Our target was a DUF2116 family Zn-ribbon domain-containing protein from Bacteroidota.

Its sequence: MKTKCKICSKIVKGRSDKKFCSSRCKNYYHVNLRKVTTKATAAIDEMLHRNRSILLECLGKSTFQKKIKRTVLEKKNFKFQYHTHSLKNKQGKRYYWVYDFGWMPFSDDYVLVVQQR

The starting nanobody, numbered sequentially along the chain: QVQLVESGGGLVQPGGSLRLSCVASGFTDDFASTNWFRQAPGKEREFVAGVSWDLDLTYYADSVKGRFTVSRDDAKNTVYLQMNSLKPEDTGVYYCKRTEFEGDLDLWGQGTQVTVSS

A model of the two together, with the target as the first chain:
Amino acid sequence: MKTKCKICSKIVKGRSDKKFCSSRCKNYYHVNLRKVTTKATAAIDEMLHRNRSILLECLGKSTFQKKIKRTVLEKKNFKFQYHTHSLKNKQGKRYYWVYDFGWMPFSDDYVLVVQQR
Amino acid sequence: QVQLVESGGGLVQPGGSLRLSCVASGFTDDFASTNWFRQAPGKEREFVAGVSWDLDLTYYADSVKGRFTVSRDDAKNTVYLQMNSLKPEDTGVYYCKRTEFEGDLDLWGQGTQVTVSS
């Protein structure tokens, strides 16, 4: 059974698992797929990038771990529910990560901010 | 009650190695960090390397990356700074600083002199 190119609909010659008639059509498909994905994720990506910038600003240049009042993050409009991943430490405390920066609820009023490299 | 004692400094030729120790006693904070700083005469104290306790993360200043290694021995309550390929610009007094977050404590050691010269 012959298959049609996913981009131009020409009959694909060769192997039965071949999806594109040419590398040009294959490249077009994958470039377009990436563009659609980027568009769909932009709003959350911006929130994550802003959160990372806030954590970087709070931590500063001269330290890689710092206790900060939670209200500092609130005043900077930090979006606590937007993170890339979270992991528990050995003591059962959960760190929330925004890429290479993390925060952990330390007490009712404070969080611990960390940077991982 | 918390005390920091640095040791291991000395005079060494360029290209040589030294291992500094920072022994801490009396602390109980599982979230602490320990950082090495150095100060050359007439300059401000600068960050060199550090380690966090809870996540065991290590950090290095760009000027020492690849040459210095920070490590710890929990049984001895000791943080080490292994300094390899030493240069004259590494000369200075090296301090360990411990930060404890449960009690909001920053504690400095007294420092140990490192001199790199021919």

Every structure and outcome here was predicted by computer, and none was tested in the lab.

## Mutant 1: Position 104

We began in CDR3 with p.Asp104Thr, replacing an aspartate that formed a salt bridge with the target's Lys67. The modelled interaction got far weaker, and the nanobody could no longer be placed reliably. Threonine is uncharged, so losing the bridge was the likely cause. The starting design remained the template, our best so far.

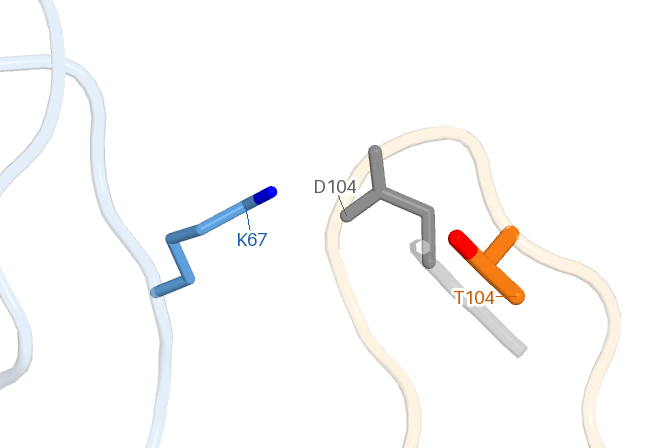
Here p.Asp104Thr is laid onto the template's pose, with the old side chain gray, the new one orange and the target's Lys67 blue. Only one of the repeated predictions is pictured each time, with dashes for its possible hydrogen bonds; only those that persist from model to model count as bonds in the text.

## Mutant 2: Positions 31 and 52

Next came p.Phe31Tyr in CDR1 with p.Ser52Gly in CDR2. Phe31 lay against the target's Lys93, Met104, Phe106 and Leu112, and its backbone hydrogen-bonded to Gln65, which Ser52 just grazed.

The pair ranked far worse and was dropped. With no trustworthy binding pose and two simultaneous mutations, neither could be singled out as the cause.

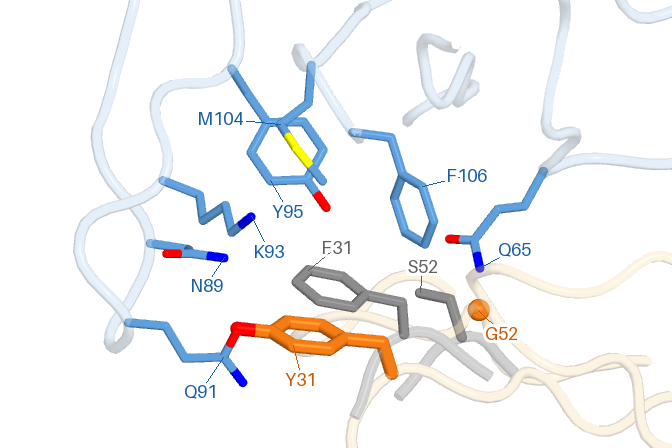
Overlaid on the template's pose, p.Phe31Tyr and p.Ser52Gly appear with target residues including Gln65, Met104 and Phe106.

## Mutant 3: Glycine at 33

In CDR1, p.Ser33Gly removed a side chain that only brushed the target's Gln65. This was predicted to destabilize the complex severely, so serine stayed. No convincing arrangement emerged. Such a faint contact hardly explained the result, though glycine may have loosened the loop.

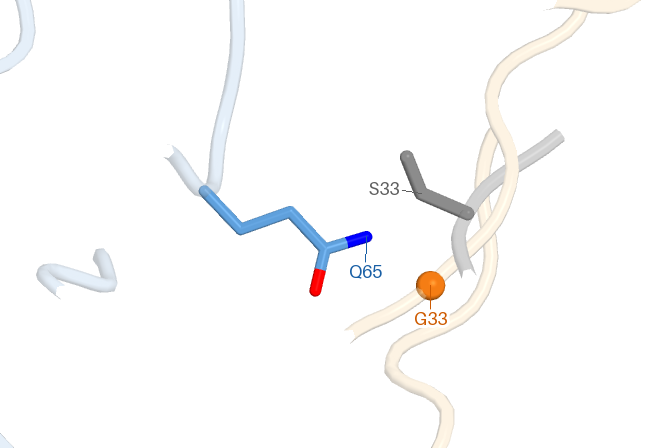
The p.Ser33Gly site is shown beside the target's Gln65.

## Mutant 4: Threonine at 33

The same serine, at the edge of the target's Gln65, was then changed by p.Ser33Thr. The predicted effect was positive, and this became the template. Thr33 rested against the target's Phe64 and Gln65, suggesting that its extra methyl group filled a small gap.

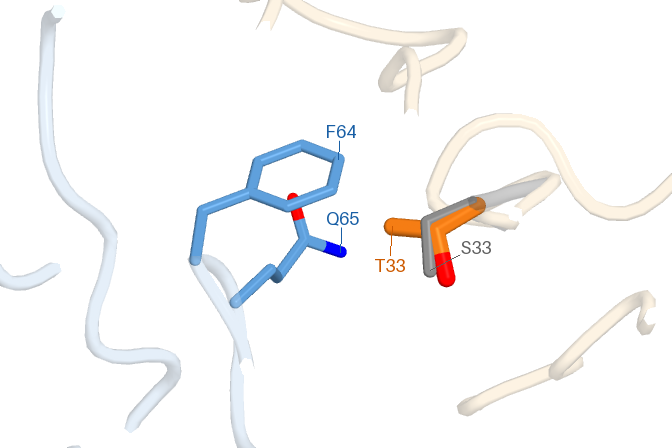
Target residues Phe64 and Gln65 are drawn with p.Ser33Thr.

## Mutant 5: Alanine at 33

What about p.Thr33Ala, shortening the side chain that now met the target's Phe64 and Gln65? The mutant was predicted to bind more weakly, and threonine was kept. Alanine only skimmed both residues, presumably because it lacked the reach.

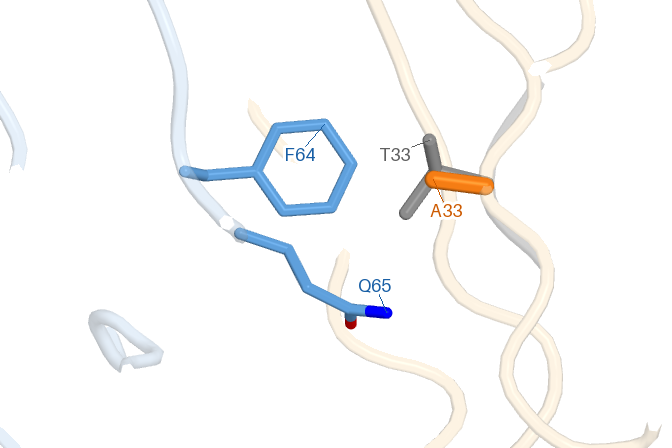
This view shows p.Thr33Ala with the target's Phe64 and Gln65.

## Mutant 6: Positions 50 and 58

Two CDR2 mutations followed, p.Gly50Ala and p.Thr58Asp. The old residues had marginal contact with the target's Phe64 and Arg117, respectively. The combination ranked worse and was set aside.

Ala50 had no consistent partner, and Asp58 stayed at the fringe of Arg117 without a salt bridge. Yet the nanobody gained hydrogen bonds from Ser52 to the target's Gln65 and from Tyr59 to its Gln115 backbone, while Leu55 reached the target's Val114. The contacts did not explain the decline.

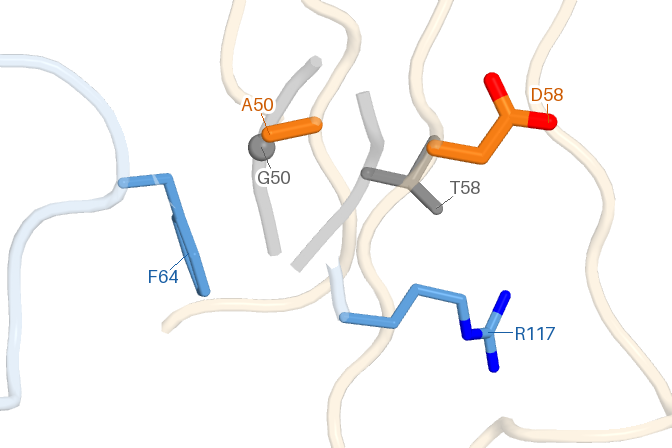
Both p.Thr58Asp and p.Gly50Ala are shown, with the target's Phe64 and Arg117.

## Mutant 7: Tyrosine at 101

In CDR3, p.Phe101Tyr added a hydroxyl to a residue lying against the target's Gln65, Lys66, Lys67, Phe106 and Leu112, its backbone hydrogen-bonded to Lys67. The predicted effect was neutral, so Phe101 stayed.

Tyrosine preserved those contacts and added a hydrogen bond to the Gln65 backbone, while the nanobody's Tyr59 met the target's Thr63. Perhaps the new bond merely repaid the cost of taking a hydroxyl out of water.

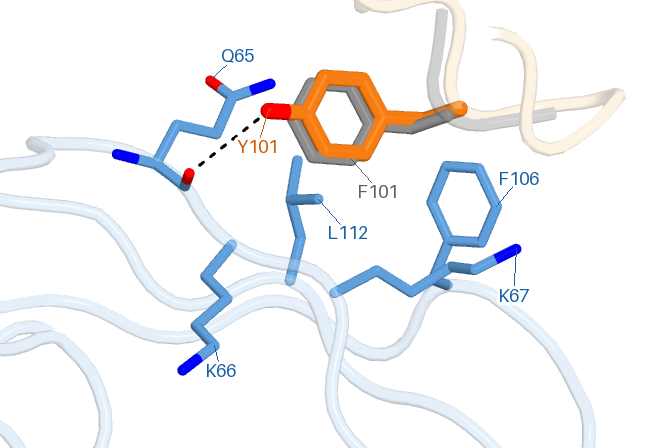
The target's Gln65, Lys66, Lys67, Phe106 and Leu112 accompany p.Phe101Tyr.

## Mutant 8: Positions 31 and 52 again

Now p.Phe31Tyr was paired with p.Ser52Phe. Phe31 still contacted the target's Lys93, Met104, Phe106 and Leu112 and bonded through its backbone to Gln65, while Ser52 grazed the target's Phe64 and Gln65. The modelled interaction got stronger, and both mutations entered the template.

Phe52 nestled against the target's Gln65, Tyr95, Leu112 and Val114, whereas Tyr31 retained only Met104 and Phe106. The nanobody's framework residue Phe47 reached the target's Phe64, and its Tyr59 gained hydrogen bonds to the target's Gln65 and Gln115 backbone. Its Thr33 and Phe101 lost their packing against Phe64 and Lys67, respectively.

A ring at 52 plausibly covered a hydrophobic patch that serine could not, but neither mutation was made alone on this template.

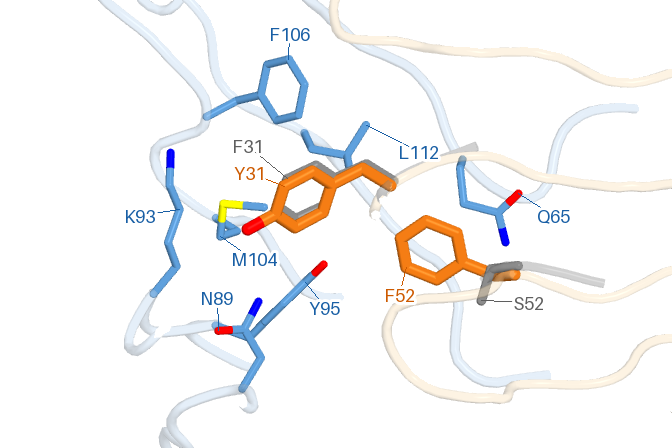
Here are p.Phe31Tyr and p.Ser52Phe with target residues including Gln65, Tyr95, Met104, Phe106 and Leu112.

## Mutant 9: Proline at 52

With p.Phe52Pro, proline replaced the ring covering the target's Gln65, Tyr95, Leu112 and Val114. The predicted effect was strongly negative, and the template stood. No reliable complex was found. Proline probably left that patch bare, and may also have distorted the CDR2 backbone.

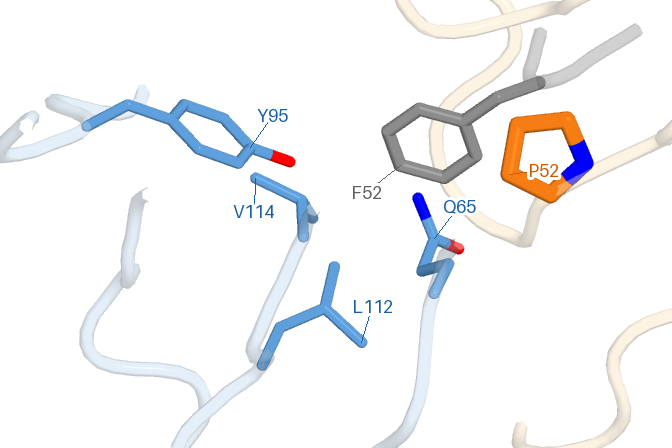
The target's Gln65, Tyr95, Leu112 and Val114 are drawn around p.Phe52Pro.

## Mutant 10: Asparagine at 52

Then p.Phe52Asn exchanged that same ring, on the same patch, for a small amide. This was predicted to destabilize the complex, so Phe52 remained.

Asn52 hydrogen-bonded to the target's Gln65 but gave up the ring's packing. The nanobody's Tyr59 lost its bond to Gln65, while Tyr31 gained a backbone bond there and contact with the target's Leu112. Broad nonpolar contact at 52 seemed to be worth more than a hydrogen bond.

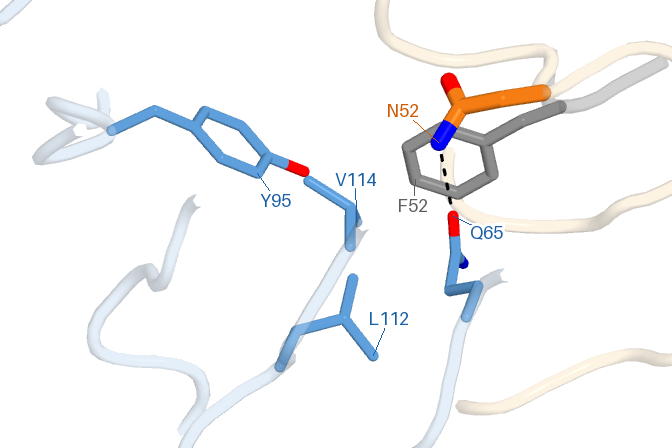
This close-up shows p.Phe52Asn with the target's Gln65, Tyr95, Leu112 and Val114.

## Mutant 11: Isoleucine at 31

Back in CDR1, p.Tyr31Ile replaced a ring that leaned on the target's Met104 and Phe106. The mutant was predicted to bind more tightly and became the template. Ile31 held both contacts and added the target's Lys93. A compact, branched hydrocarbon may have fitted better between those hydrophobic residues and the lysine's nonpolar stem.

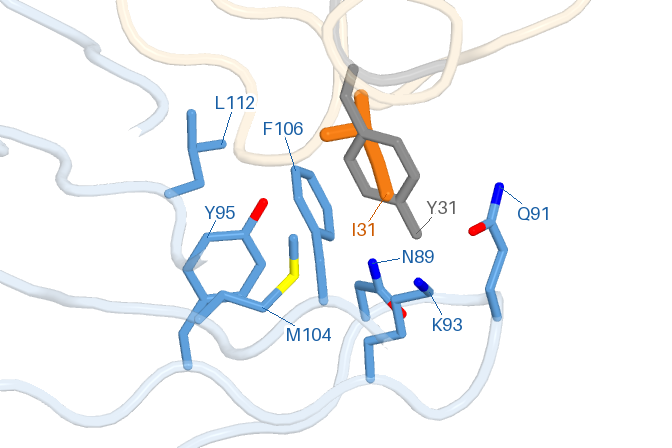
Target residues including Lys93, Met104 and Phe106 appear with p.Tyr31Ile.

## Mutant 12: Tyrosine at 101 again

On this template, p.Phe101Tyr altered a residue touching the target's Gln65, Phe106 and Leu112, its backbone still bonded to Lys67. The ranking hardly moved, and phenylalanine was retained. Tyrosine made the same contacts, so the shared ring apparently did the work.

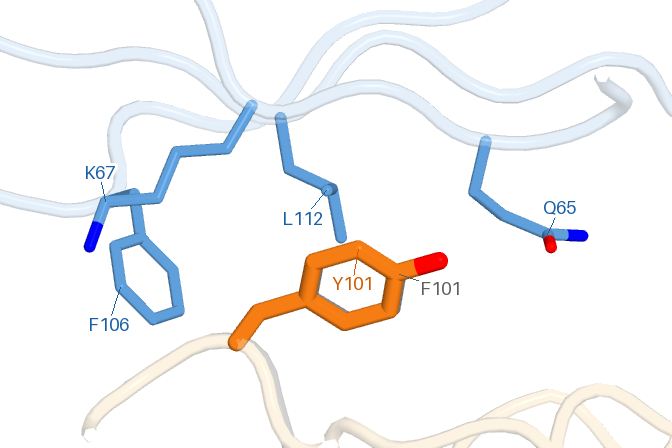
Here p.Phe101Tyr is seen with the target's Gln65, Lys67, Phe106 and Leu112.

## Mutant 13: Serine at 33

The reversion p.Thr33Ser removed a threonine that by now only brushed the target's Gln65. The modelled interaction was essentially unchanged, and Thr33 stayed. Serine made the same faint contact. The methyl group had probably lost its value once it no longer met the target's Phe64.

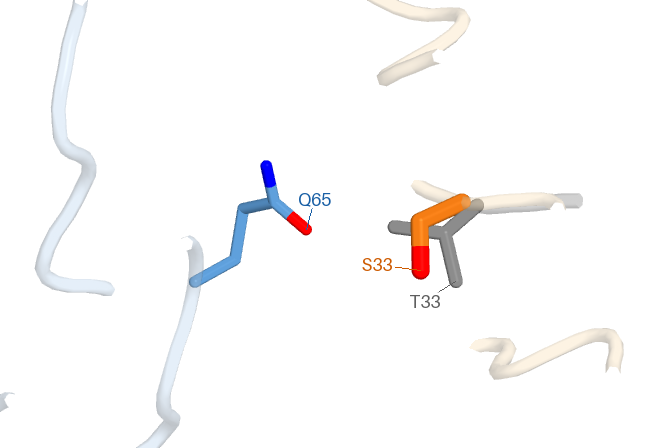
The target's Gln65 is shown next to p.Thr33Ser.

## Mutant 14: Isoleucine at 57

In CDR2, p.Leu57Ile moved the branch point of a side chain resting on the target's Gln116. It ranked about the same, leaving Leu57 in the template. Isoleucine kept the contact, suggesting that either shape suited this spot.

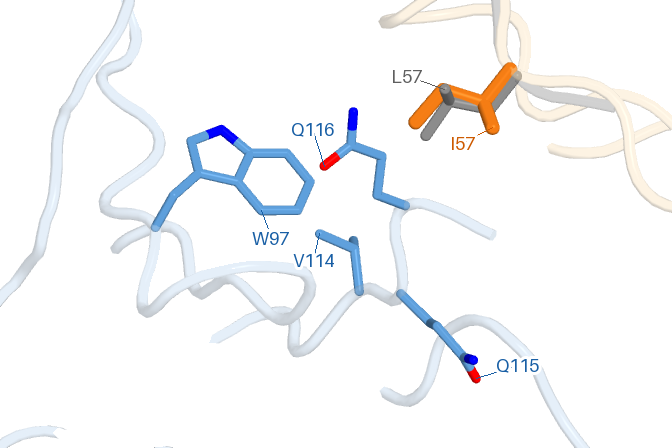
This view shows p.Leu57Ile with the target's Trp97, Val114, Gln115 and Gln116.

## Mutant 15: Phenylalanine at 31

With p.Ile31Phe, the original residue returned where isoleucine met the target's Lys93, Met104 and Phe106. The modelled interaction got weaker, so isoleucine stayed.

Phenylalanine had the same partners, and the nanobody's Asp30 even gained a hydrogen bond to the target's Gln91. Contacts alone did not account for the loss, though a flat ring may have fitted less comfortably.

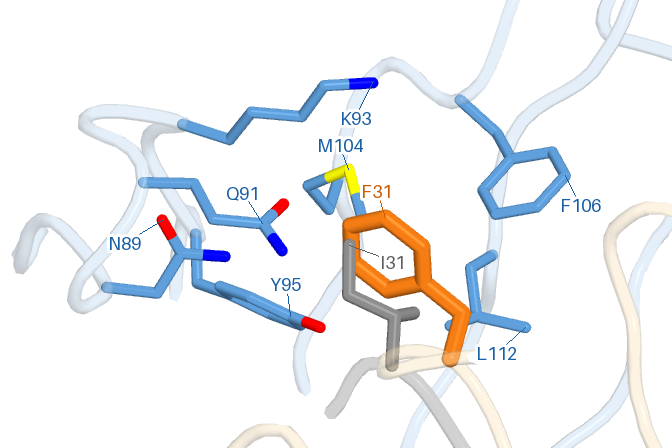
Around p.Ile31Phe are target residues including Gln91, Lys93, Met104 and Phe106.

## Mutant 16: Glutamine at 31

The mutation p.Ile31Gln put a flexible amide where isoleucine touched the target's Lys93, Met104 and Phe106. This mutant was predicted to bind more weakly and was not kept.

Gln31 retained Met104 and Phe106 but traded Lys93 for the target's Leu112, and the nanobody's Asp30 again bonded to the target's Gln91. A polar group probably suited this largely hydrophobic site less well.

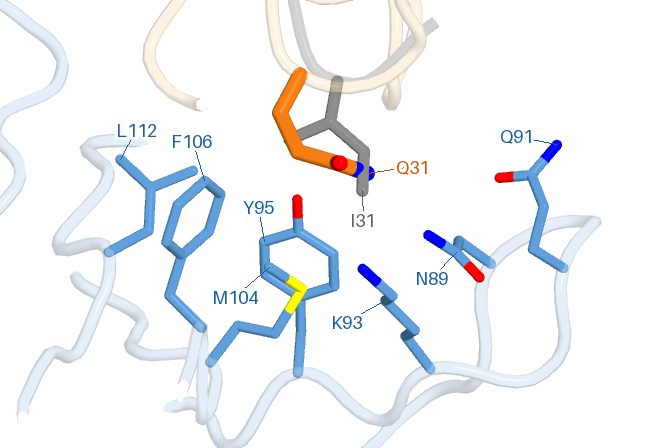
Here p.Ile31Gln appears with target residues including Lys93, Met104, Phe106 and Leu112.

## What this target wanted

The best design was mutant 11, carrying p.Phe31Ile, p.Ser33Thr and p.Ser52Phe. It ranked far better than the start, and its interface was predicted with moderate confidence.

Its sequence: QVQLVESGGGLVQPGGSLRLSCVASGFTDDIATTNWFRQAPGKEREFVAGVFWDLDLTYYADSVKGRFTVSRDDAKNTVYLQMNSLKPEDTGVYYCKRTEFEGDLDLWGQGTQVTVSS

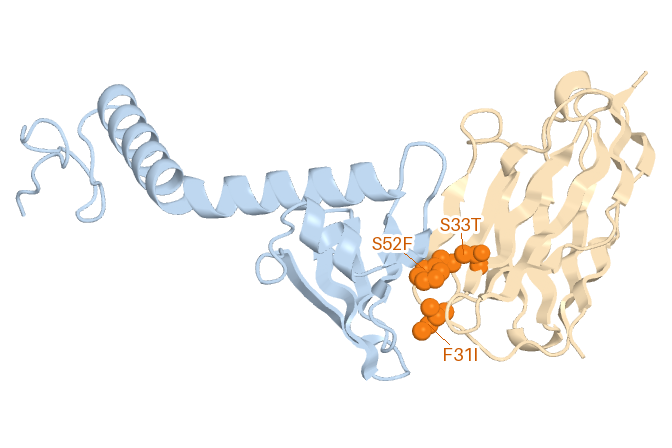
The whole complex is shown with the target pale blue, the nanobody pale orange and the side chains that differ from the start as orange spheres.

So what did the predictions favor? They favored a large nonpolar ring at nanobody position 52, across the target's Gln65, Tyr95, Leu112 and Val114. With that ring present, position 31 did best with a branched hydrophobic side chain against the target's Lys93, Met104 and Phe106. Either phenylalanine or tyrosine served at 101, while 104 appeared to need a negative charge facing the target's Lys67. Threonine at 33 helped early on, although serine later did as well, and 57 accepted leucine or isoleucine.

Other nanobody residues shared the modelled interface but were never varied. Phe47 and Tyr59 met the target's Phe64, and Leu55 met its Tyr95 and Trp97. Hydrogen bonds ran from Asp54 to the target's Asn89 and Tyr95, and from Tyr59 to its Gln65 and Gln115 backbone, while Glu102 formed a salt bridge with its Lys93.

The predictions argued most strongly against threonine at 104, glycine at 33, proline at 52, and Gly52 paired with Tyr31. They also disfavored alanine at 33, amides at 31 or 52, and Ala50 paired with Asp58. Overall, they rewarded well-fitted nonpolar side chains more reliably than extra hydrogen bonds.